The nanobody covered a patch of a bacterial DUF4058 domain-containing protein where β-strands and loops lie beside a helix, presenting both hydrophobic and charged side chains. Every structure and binding outcome described here was computed, and none came from measurement.

Target sequence: MPTIFPGMDPYLEHPSLWPGFHNWFIISMAEAMQQRLRPRYLAAVEARVYIEGGDRDVIPDVLIRRPGPRPDGPGPGGRQAVAVAEEDGPVIVRAAPGVEVNESYLTILDRSSGLRVVTVIELLSPSNKCRGPGRSLYRQKQRDVLGSDAHLVELDLLRTGRHTVAVPGGLAESRGPYHYLICVTRARRPRDEFELYPRSLRRPLPTLSIPLADPDPDLRLDLNPVLSRTYDAGSYRDRIDYARPCRPALSDEDQAWADGLIRRPEPPADV

Starting nanobody: EVQLVESGGGVVQPGGSLRLSCVASRISLGNRIMAWYRQTPGNQRDWLATILASGELLYADSVKGRFTVSRDNAKNTVYLQMNSLRPEDTALYYCRDQIRSYWGQGTLVTVSS

Here is the predicted structure of the unmutated complex.
């Protein structure tokens, strides 16, 4: 099942689809690299685990909106804008527990040095790009990697949220507009050089040069087969509702372009 | 300031057991790749065991079957259980963060009769 788009499918960014897609994409990357990394290296799929969306900051509506059970006598004719409920005993409320999140990433480990981390490969999640524990953990890991001898590869395939990859946002934007950004920050001192793969929605994903340890050359990884394998394995053709507007929204121009691809008849195999 | 502190070293007879602990301050060990090394005077540090963030365990051939690494996230601690100790296991033992290269001060293990 080929993807409809020439590169990233913007419909995959939908919050209900992204967590599953993210995990499949990480696994597909590891699978694509694993035999080419032997014998010296190992690609390990690892995870951040944290609690998201707990009720600790939520005030239950029940305490605010419960009027008295029997307002007898002459109610004041609207003198108070808000009726405050009074209870003789405590009001029992239940907090929802947060949802456990398992957020995958890759490490390339050097077997000749006791599994030291050579390269960290991150695929950004929406929680990394907004306030919360997911961003805090991502930023802590990013600082640790940047302060180490490990390379950092960051794939930002999300059009929305705060700028998060290691390159300063103003510097990344000076290269022109983009929808997606991949940033490779090599282990060197000082860490002031960034290899960028900015991508428009209308272009294929790049072939990455994934750095390894000296003196080994970079591992070249074409992301388009990885995306296609992820799309097929997750049955995203059947799970995406292309008849609905894209979420997050595209610009009017980009949605019209996307609509042209979505409605395109299947081309003849020998056209 | 990040600190790793090893403890649990001591003197033990051959065939005995010891459990080493590595406790961290200011960082969580639960999402980290942690390793144990040892060093004898005048030699480089030898890798012994690694625990991945996933919990996967890898060992050097010299310690397979005798040493076990584990992690307790609630105590922010990584352990090295050492069984069937031999005189050649006498060394200073270190834990290490495999990304940041944080090292502890080490804990001395002496195997002698």
């Amino acid at each position: 099942m080929p993807t409809i788009f020439p590169g990233m499918d913007p419909y995959l960014e939908h919050p209900s689809l992204w967590p599953g897609f993210h995990n499949w994409f990480i696994i597909s990357m590891a699978e694509a690299m694993q035999q080419r990394l032997r014998p010296r290296y190992l690609a390990a799929v690892e995870a951040r685990v944290y609690i998201e969306g707990g009720d600790r900051d939520v005030i239950p509506d029940v305490l605010i909106r419960r009027p008295g059970p029997r307002p007898d006598g002459p109610g004041p004719g609207g003198r108070q804008a808000v009726a405050v409920a009074e209870e003789d005993g405590p009001v029992i409320v239940r907090a929802a527990p947060g949802v456990e999140v398992n957020e995958s990433y890759l490490t390339i480990l050097d077997r000749s040095s006791g599994l030291r981390v050579v390269t960290v490969i991150e695929l950004l999640s929406p929680s990394n790009k907004c306030r919360g524990p997911g961003r805090s953990l991502y930023r802590q890991k990013q600082r640790d990697v940047l302060g180490s001898d490990a390379h950092l590869v960051e794939l930002d395939l999300l059009r929305t949220g705060r700028h998060t990859v290691a390159v300063p946002g103003g510097l990344a934007e000076s290269r022109g507009p983009y929808h997606y950004l991949i940033c490779v920050t090599r282990a060197r001192r000082p860490r002031d050089e960034f290899e960028l793969y900015p991508r428009s929605l209308r272009r294929p994903l790049p072939t990455l040069s994934i750095p390894l340890a000296d003196p080994d050359p970079d591992l070249r990884l074409d992301l388009n087969p990885v995306l296609s394998r992820t799309y097929d394995a997750g049955s995203y053709r059947d799970r995406i509702d292309y008849a609905r507007p894209c979420r997050p929204a595209l610009s009017d121009e980009d949605q019209a372009w996307a609509d042209g691809l979505i409605r395109r008849p299947e081309p003849p195999a020998d056209v | 300031e990040v600190q790793l502190v090893e403890s649990g070293g001591g003197v033990v007879q051959p065939g005995g057991s010891l459990r080493l602990s590595c406790v961290a301050s200011r960082i969580s060990l639960g999402n980290r790749i942690m390793a144990w090394y040892r060093q004898t005077p005048g030699n480089q540090r030898d890798w012994l065991a690694t625990i991945l963030a996933s919990g996967e365990l890898l060992y050097a051939d010299s310690v397979k079957g005798r040493f076990t690494v584990s992690r307790d996230n609630a105590k922010n601690t990584v352990y090295l259980q050492m069984n069937s100790l031999r005189p050649e296991d006498t060394a200073l033992y270190y834990c290490r963060d495999q990304i940041r290269s944080y090292w502890g001060q080490g804990t001395l293990v002496t195997v002698s009769s």

Residues are numbered sequentially along each chain, without an antibody numbering scheme. Initially, the binder's CDR1 reached target D144, CDR2 lay against E46, G114 and L115, and CDR3 ran along G114–V117 and onto the helix around V145. All substitutions were in the binder, and each variant was built on and compared with the current lead, at first the starting design.

## Variant 1: R32F+A53P+I99V+R100Q

Binder R32 formed a salt bridge with target D144, and the A53 backbone hydrogen-bonded to E46. I99 rested on V117, K141 and V145, while R100 lay against D144 and G147, hydrogen-bonding to the latter's backbone. Following these substitutions, predicted binding was greatly reduced. No reliable complex emerged. Phenylalanine cannot form a salt bridge and proline lacks a backbone NH, but their effects could not be separated from the others.

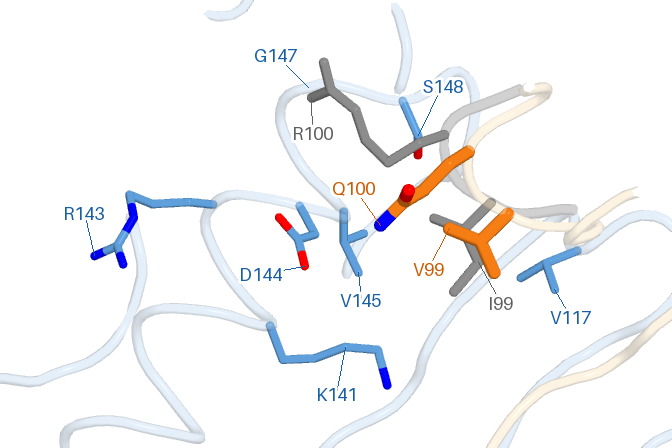
I99V and R100Q near target V117, D144, V145 and G147, with old side chains gray, new ones orange and target residues blue. Dashes in these pictures mark polar contacts in a single prediction; the discussion ignores those that don't recur across predictions.

## Variant 2: I33P+S54R+L58Q+R100P

Binder I33 and S54 only grazed the target around E46, whereas L58 contacted L115 and R100 engaged D144 and G147. Predicted affinity stood far below that of the current lead. The binding mode was uncertain; two prolines may have distorted the loops, and glutamine may have suited L115 poorly.

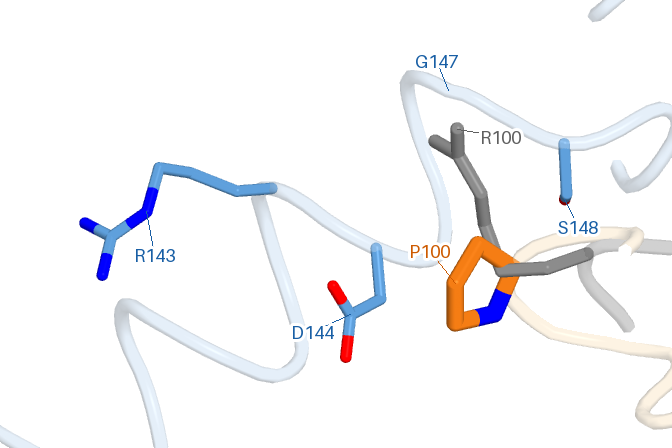
R100P beside target R143, D144, G147 and S148.

## Variant 3: A53F

A53, in CDR2, hydrogen-bonded to target E46 through its backbone. The predicted binding outlook for A53F was strongly negative. The nanobody could not be placed with confidence, perhaps because an aromatic ring was too bulky so close to the target strand.

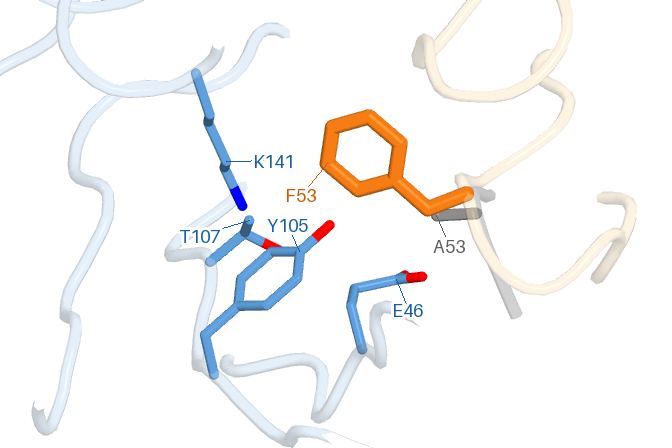
A53F near target E46, Y105, T107 and K141.

## Variant 4: R96Y

R96, in CDR3, lay against target R116, bringing two positive charges together. After R96Y, modelled binding deteriorated sharply. No dependable arrangement was found, suggesting that any relief of repulsion was outweighed by the poor fit of a rigid ring.

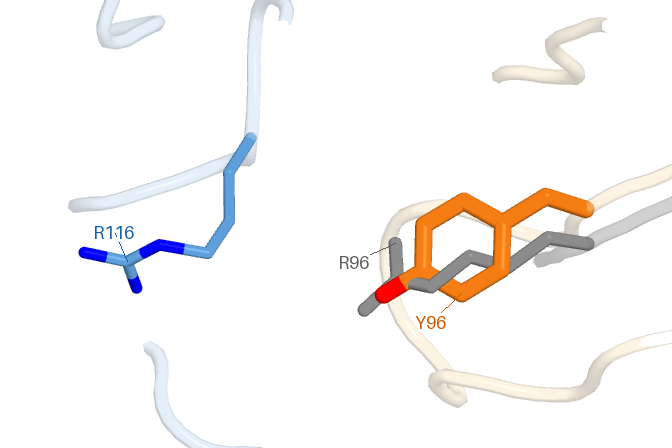
R96Y beside target R116.

## Variant 5: R96E

Here the arginine facing target R116 became an oppositely charged glutamate. Relative to the current lead, R96E left the predicted association essentially unaltered, and it was not retained. E96 formed a salt bridge with R116, binder S101 gained a hydrogen bond to R116, and I99 reached D144. These contacts did not explain the neutral result, though exposed salt bridges often barely repay the cost of displacing water.

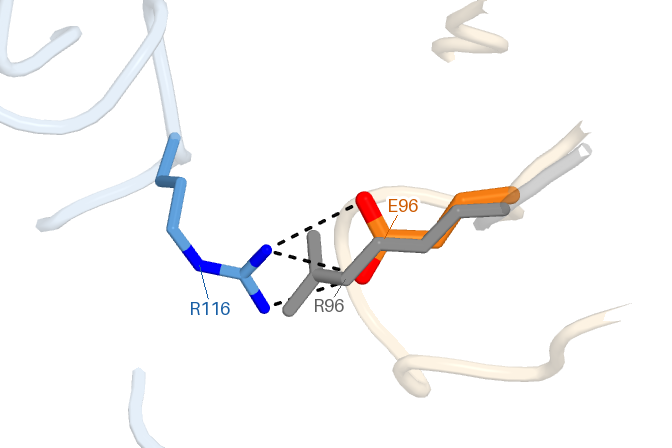
R96E beside target R116.

## Variant 6: N31W+R32K+S54H+Q98W

Binder N31 and S54 were peripheral, and R32 paired with target D144. Q98 lay against R116 and hydrogen-bonded to the G114 and V117 backbones. Following these substitutions, predicted binding fell steeply. The complex was poorly defined. Tryptophan may have crowded the closely bonded site at 98, although no substitution was isolated.

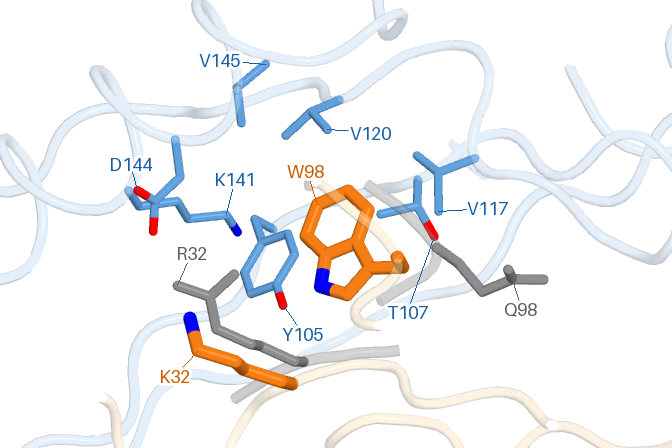
Q98W and R32K near target V117, K141, D144 and V145.

## Variant 7: I33K+S54Y+L58S+R96D

Binder I33 brushed target E46, T107, L109 and V117, and S54 brushed V45 and E46; L58 met L115, and R96 met R116. Computed affinity stood far below that of the current lead. No convincing placement resulted. Lysine and serine near the target's hydrophobic side chains were plausible, but unproven, causes.

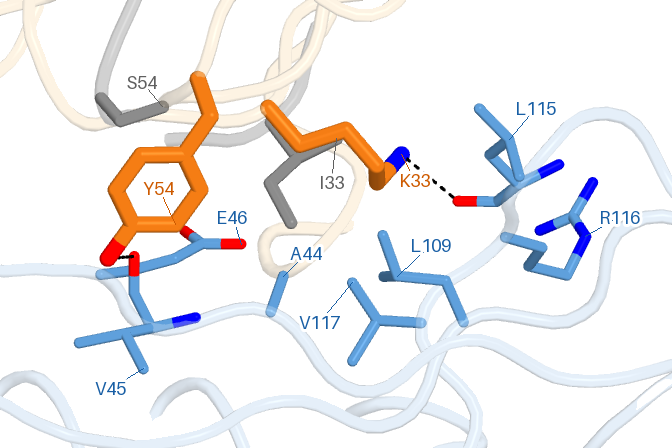
I33K and S54Y near target E46, L109, L115 and V117.

## Variant 8: A53H

Histidine replaced the alanine whose backbone bonded to target E46. The predicted outlook for binding was negative. The binder's position was again uncertain. The penalty was smaller than with phenylalanine, but both results suggested that rings fitted poorly here.

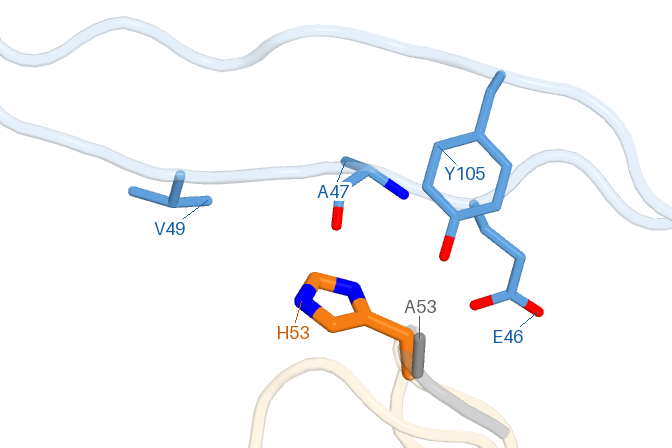
A53H near target E46, A47, V49 and Y105.

## Variant 9: R96W

Tryptophan replaced the arginine lying against target R116. Modelled binding deteriorated, though less than with tyrosine. No trustworthy complex was obtained. Together with the tolerated glutamate, this suggested that flexible, charged side chains suited the position better than aromatic ones.

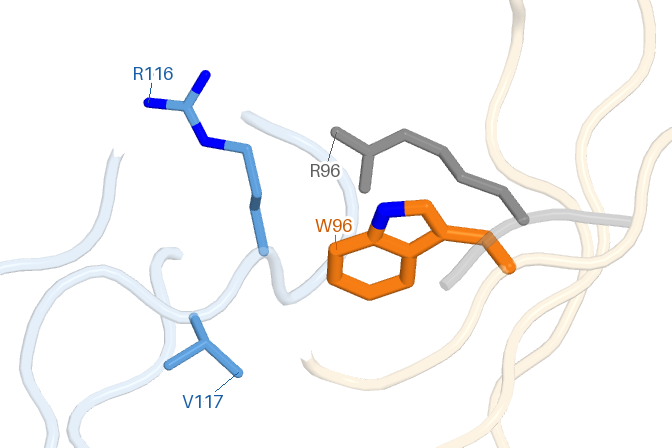
R96W beside target R116 and V117.

## Variant 10: L52V

L52, in CDR2, rested against target E46. Relative to the current lead, L52V weakened the predicted association. The interface was left undefined; the shorter valine may have lacked the reach to cover the target strand.

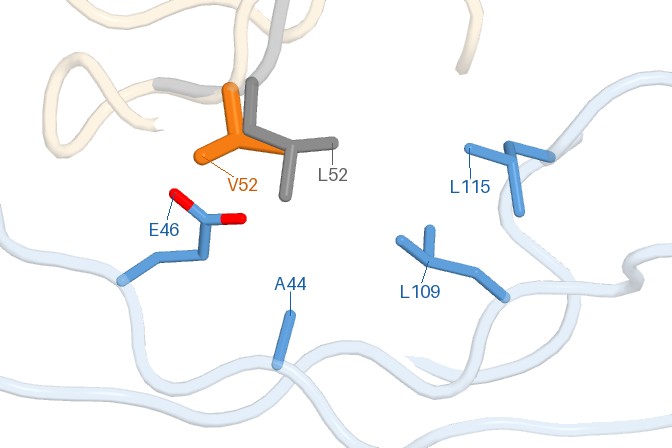
L52V near target A44, E46, L109 and L115.

## Variant 11: A53V

Valine replaced A53, whose link to target E46 was a backbone hydrogen bond. Following A53V, predicted binding was greatly enhanced, and this variant became the current lead. V53 kept the bond and also packed against E46. Elsewhere, binder R100 gained a hydrogen bond to the D144 backbone, and I99 left K141. Valine probably filled space that alanine left empty, without the bulk of a ring.

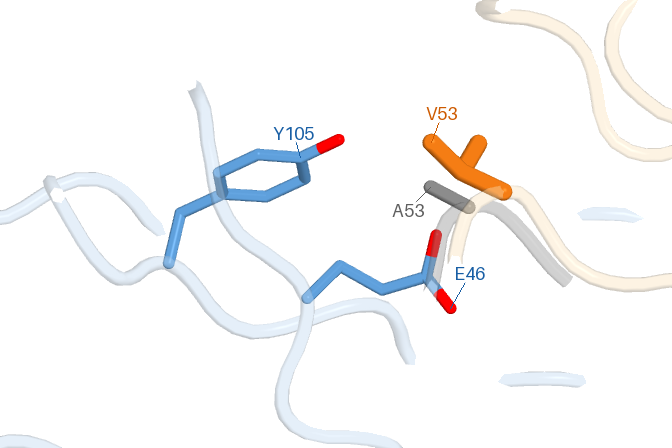
A53V beside target E46 and Y105.

## Variant 12: I99L

In the new lead, binder I99 touched target V117, V145, S148 and A150 and shared a backbone hydrogen bond with D149. After I99L, predicted affinity stood above that of the current lead, and the substitution was carried forward. L99 contacted V117, D144, V145 and S148, while R100 exchanged its D144 backbone bond for packing on G147. Leucine branches farther from the backbone, which may have fitted better between strand and helix.

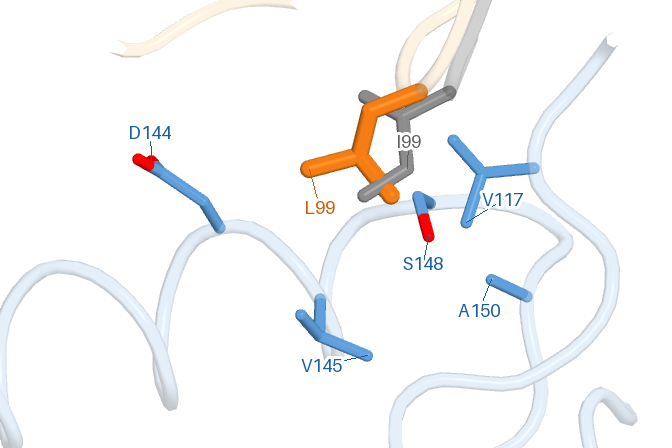
I99L among target V117, D144, V145, S148 and A150.

## Variant 13: R100K

Binder R100 now lay on target G147 and S148 and hydrogen-bonded to the G147 backbone. The predicted outlook for R100K was neutral, so the lead was unchanged. K100 contacted D144 and S148 and formed a salt bridge with D144, apparently trading one polar interaction for another of similar worth.

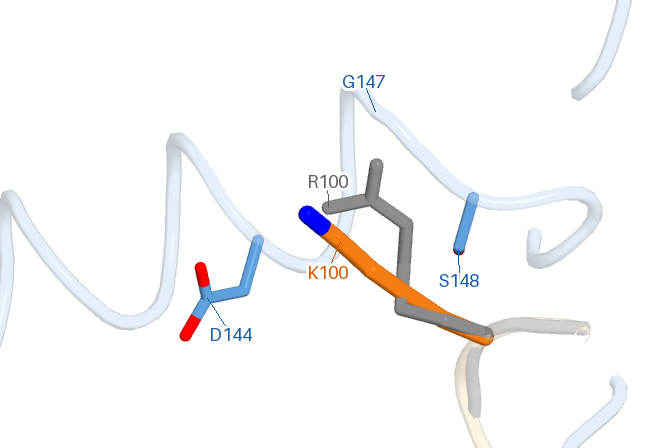
R100K beside target D144, G147 and S148.

## Variant 14: I33T+L58Y+R100K+S101G

Binder I33 contacted target L109, L58 contacted L115, and R100 engaged G147 and S148; S101 had no persistent partner. Modelled binding improved, and all four substitutions entered the lead. Y58 spanned L42 and L115, and K100 lay on D144 and G147, keeping the G147 backbone bond. T33 made only glancing contacts, G101 made no lasting ones, and framework W47 lost a hydrogen bond to G114. Tyrosine's broader coverage may have helped, but the gain could be assigned only to the set.

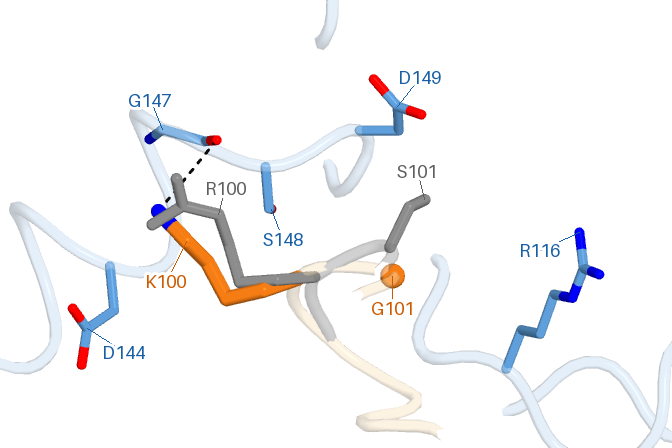
R100K and S101G near target R116, D144, G147 and S148.

## Variant 15: T50I

T50, in CDR2, hydrogen-bonded to the target's G114 backbone and touched L115. Relative to the current lead, T50I weakened the predicted association. I50 touched both residues but had no hydroxyl to make the bond. The V53–E46 hydrogen bond and the Q98–L115 contact also disappeared, suggesting that threonine helped align the surrounding interface.

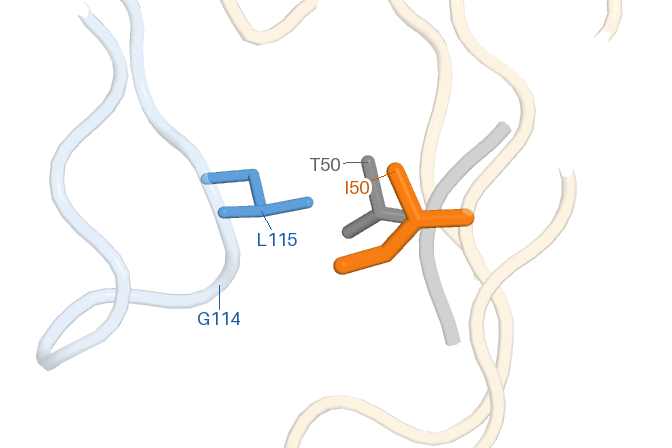
T50I beside target G114 and L115.

## Variant 16: L99I

This substitution restored isoleucine where binder L99 contacted target V117, D144, V145 and S148. Following L99I, predicted binding was reduced. I99 retained only V117 and V145, and Q98 lost contact with L115. The reversal supported a preference for leucine's shape, since the two side chains are equal in size.

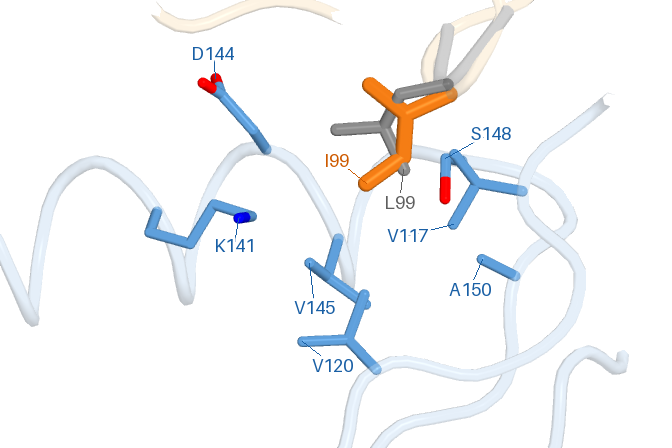
L99I among target V117, D144, V145 and S148.

## Variant 17: Q98V

Binder Q98 lay along target L115 and R116 and hydrogen-bonded to the G114 and V117 backbones. Predicted affinity after Q98V stood far below that of the current lead. No credible complex remained, probably because valine was too short and lacked the amide needed to reach and bond to G114.

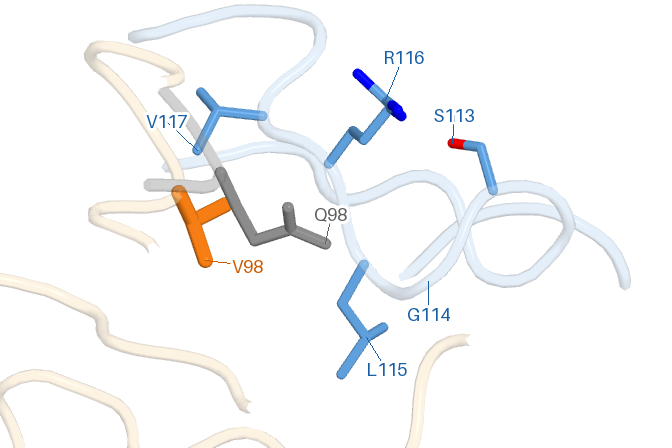
Q98V beside target S113 through V117.

## The final design and the target's preferences

The best design was variant 14, carrying I33T+A53V+L58Y+I99L+R100K+S101G. Its interface was confidently modelled, and its predicted binding was far better than that of the starting nanobody.

Final sequence: EVQLVESGGGVVQPGGSLRLSCVASRISLGNRTMAWYRQTPGNQRDWLATILVSGELYYADSVKGRFTVSRDNAKNTVYLQMNSLRPEDTALYYCRDQLKGYWGQGTLVTVSS

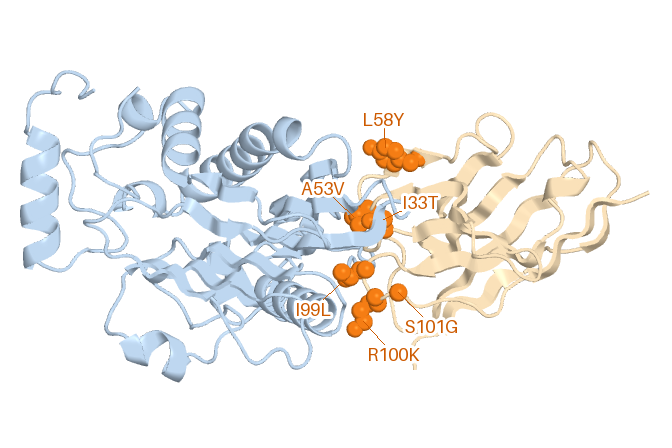
The final complex, with the target pale blue, the binder pale orange and side chains differing from the start as orange spheres.

The predictions favored polar anchors on the target's exposed backbone: binder T50 and Q98 bonding to G114, with Q98 also pairing with V117. Around these, they favored closely fitted aliphatic side chains, namely valine at 53 against E46, leucine at 52 against L109, and leucine at 99 between V117 and the helix. Tyrosine at 58 covered L42 and L115, although its benefit was never isolated.

Charge offered more latitude. Position 96 accepted arginine or glutamate opposite R116, and position 100 accepted arginine or lysine near D144 and G147; neither new salt bridge brought a clear predicted gain. The binder's R32–D144 salt bridge and Y37–S113 backbone hydrogen bond were present in the final model but were not tested alone. The predictions disfavored aromatic rings at 53 and 96, valine at 52, isoleucine at 99, and nonpolar replacements for the anchors at 50 and 98.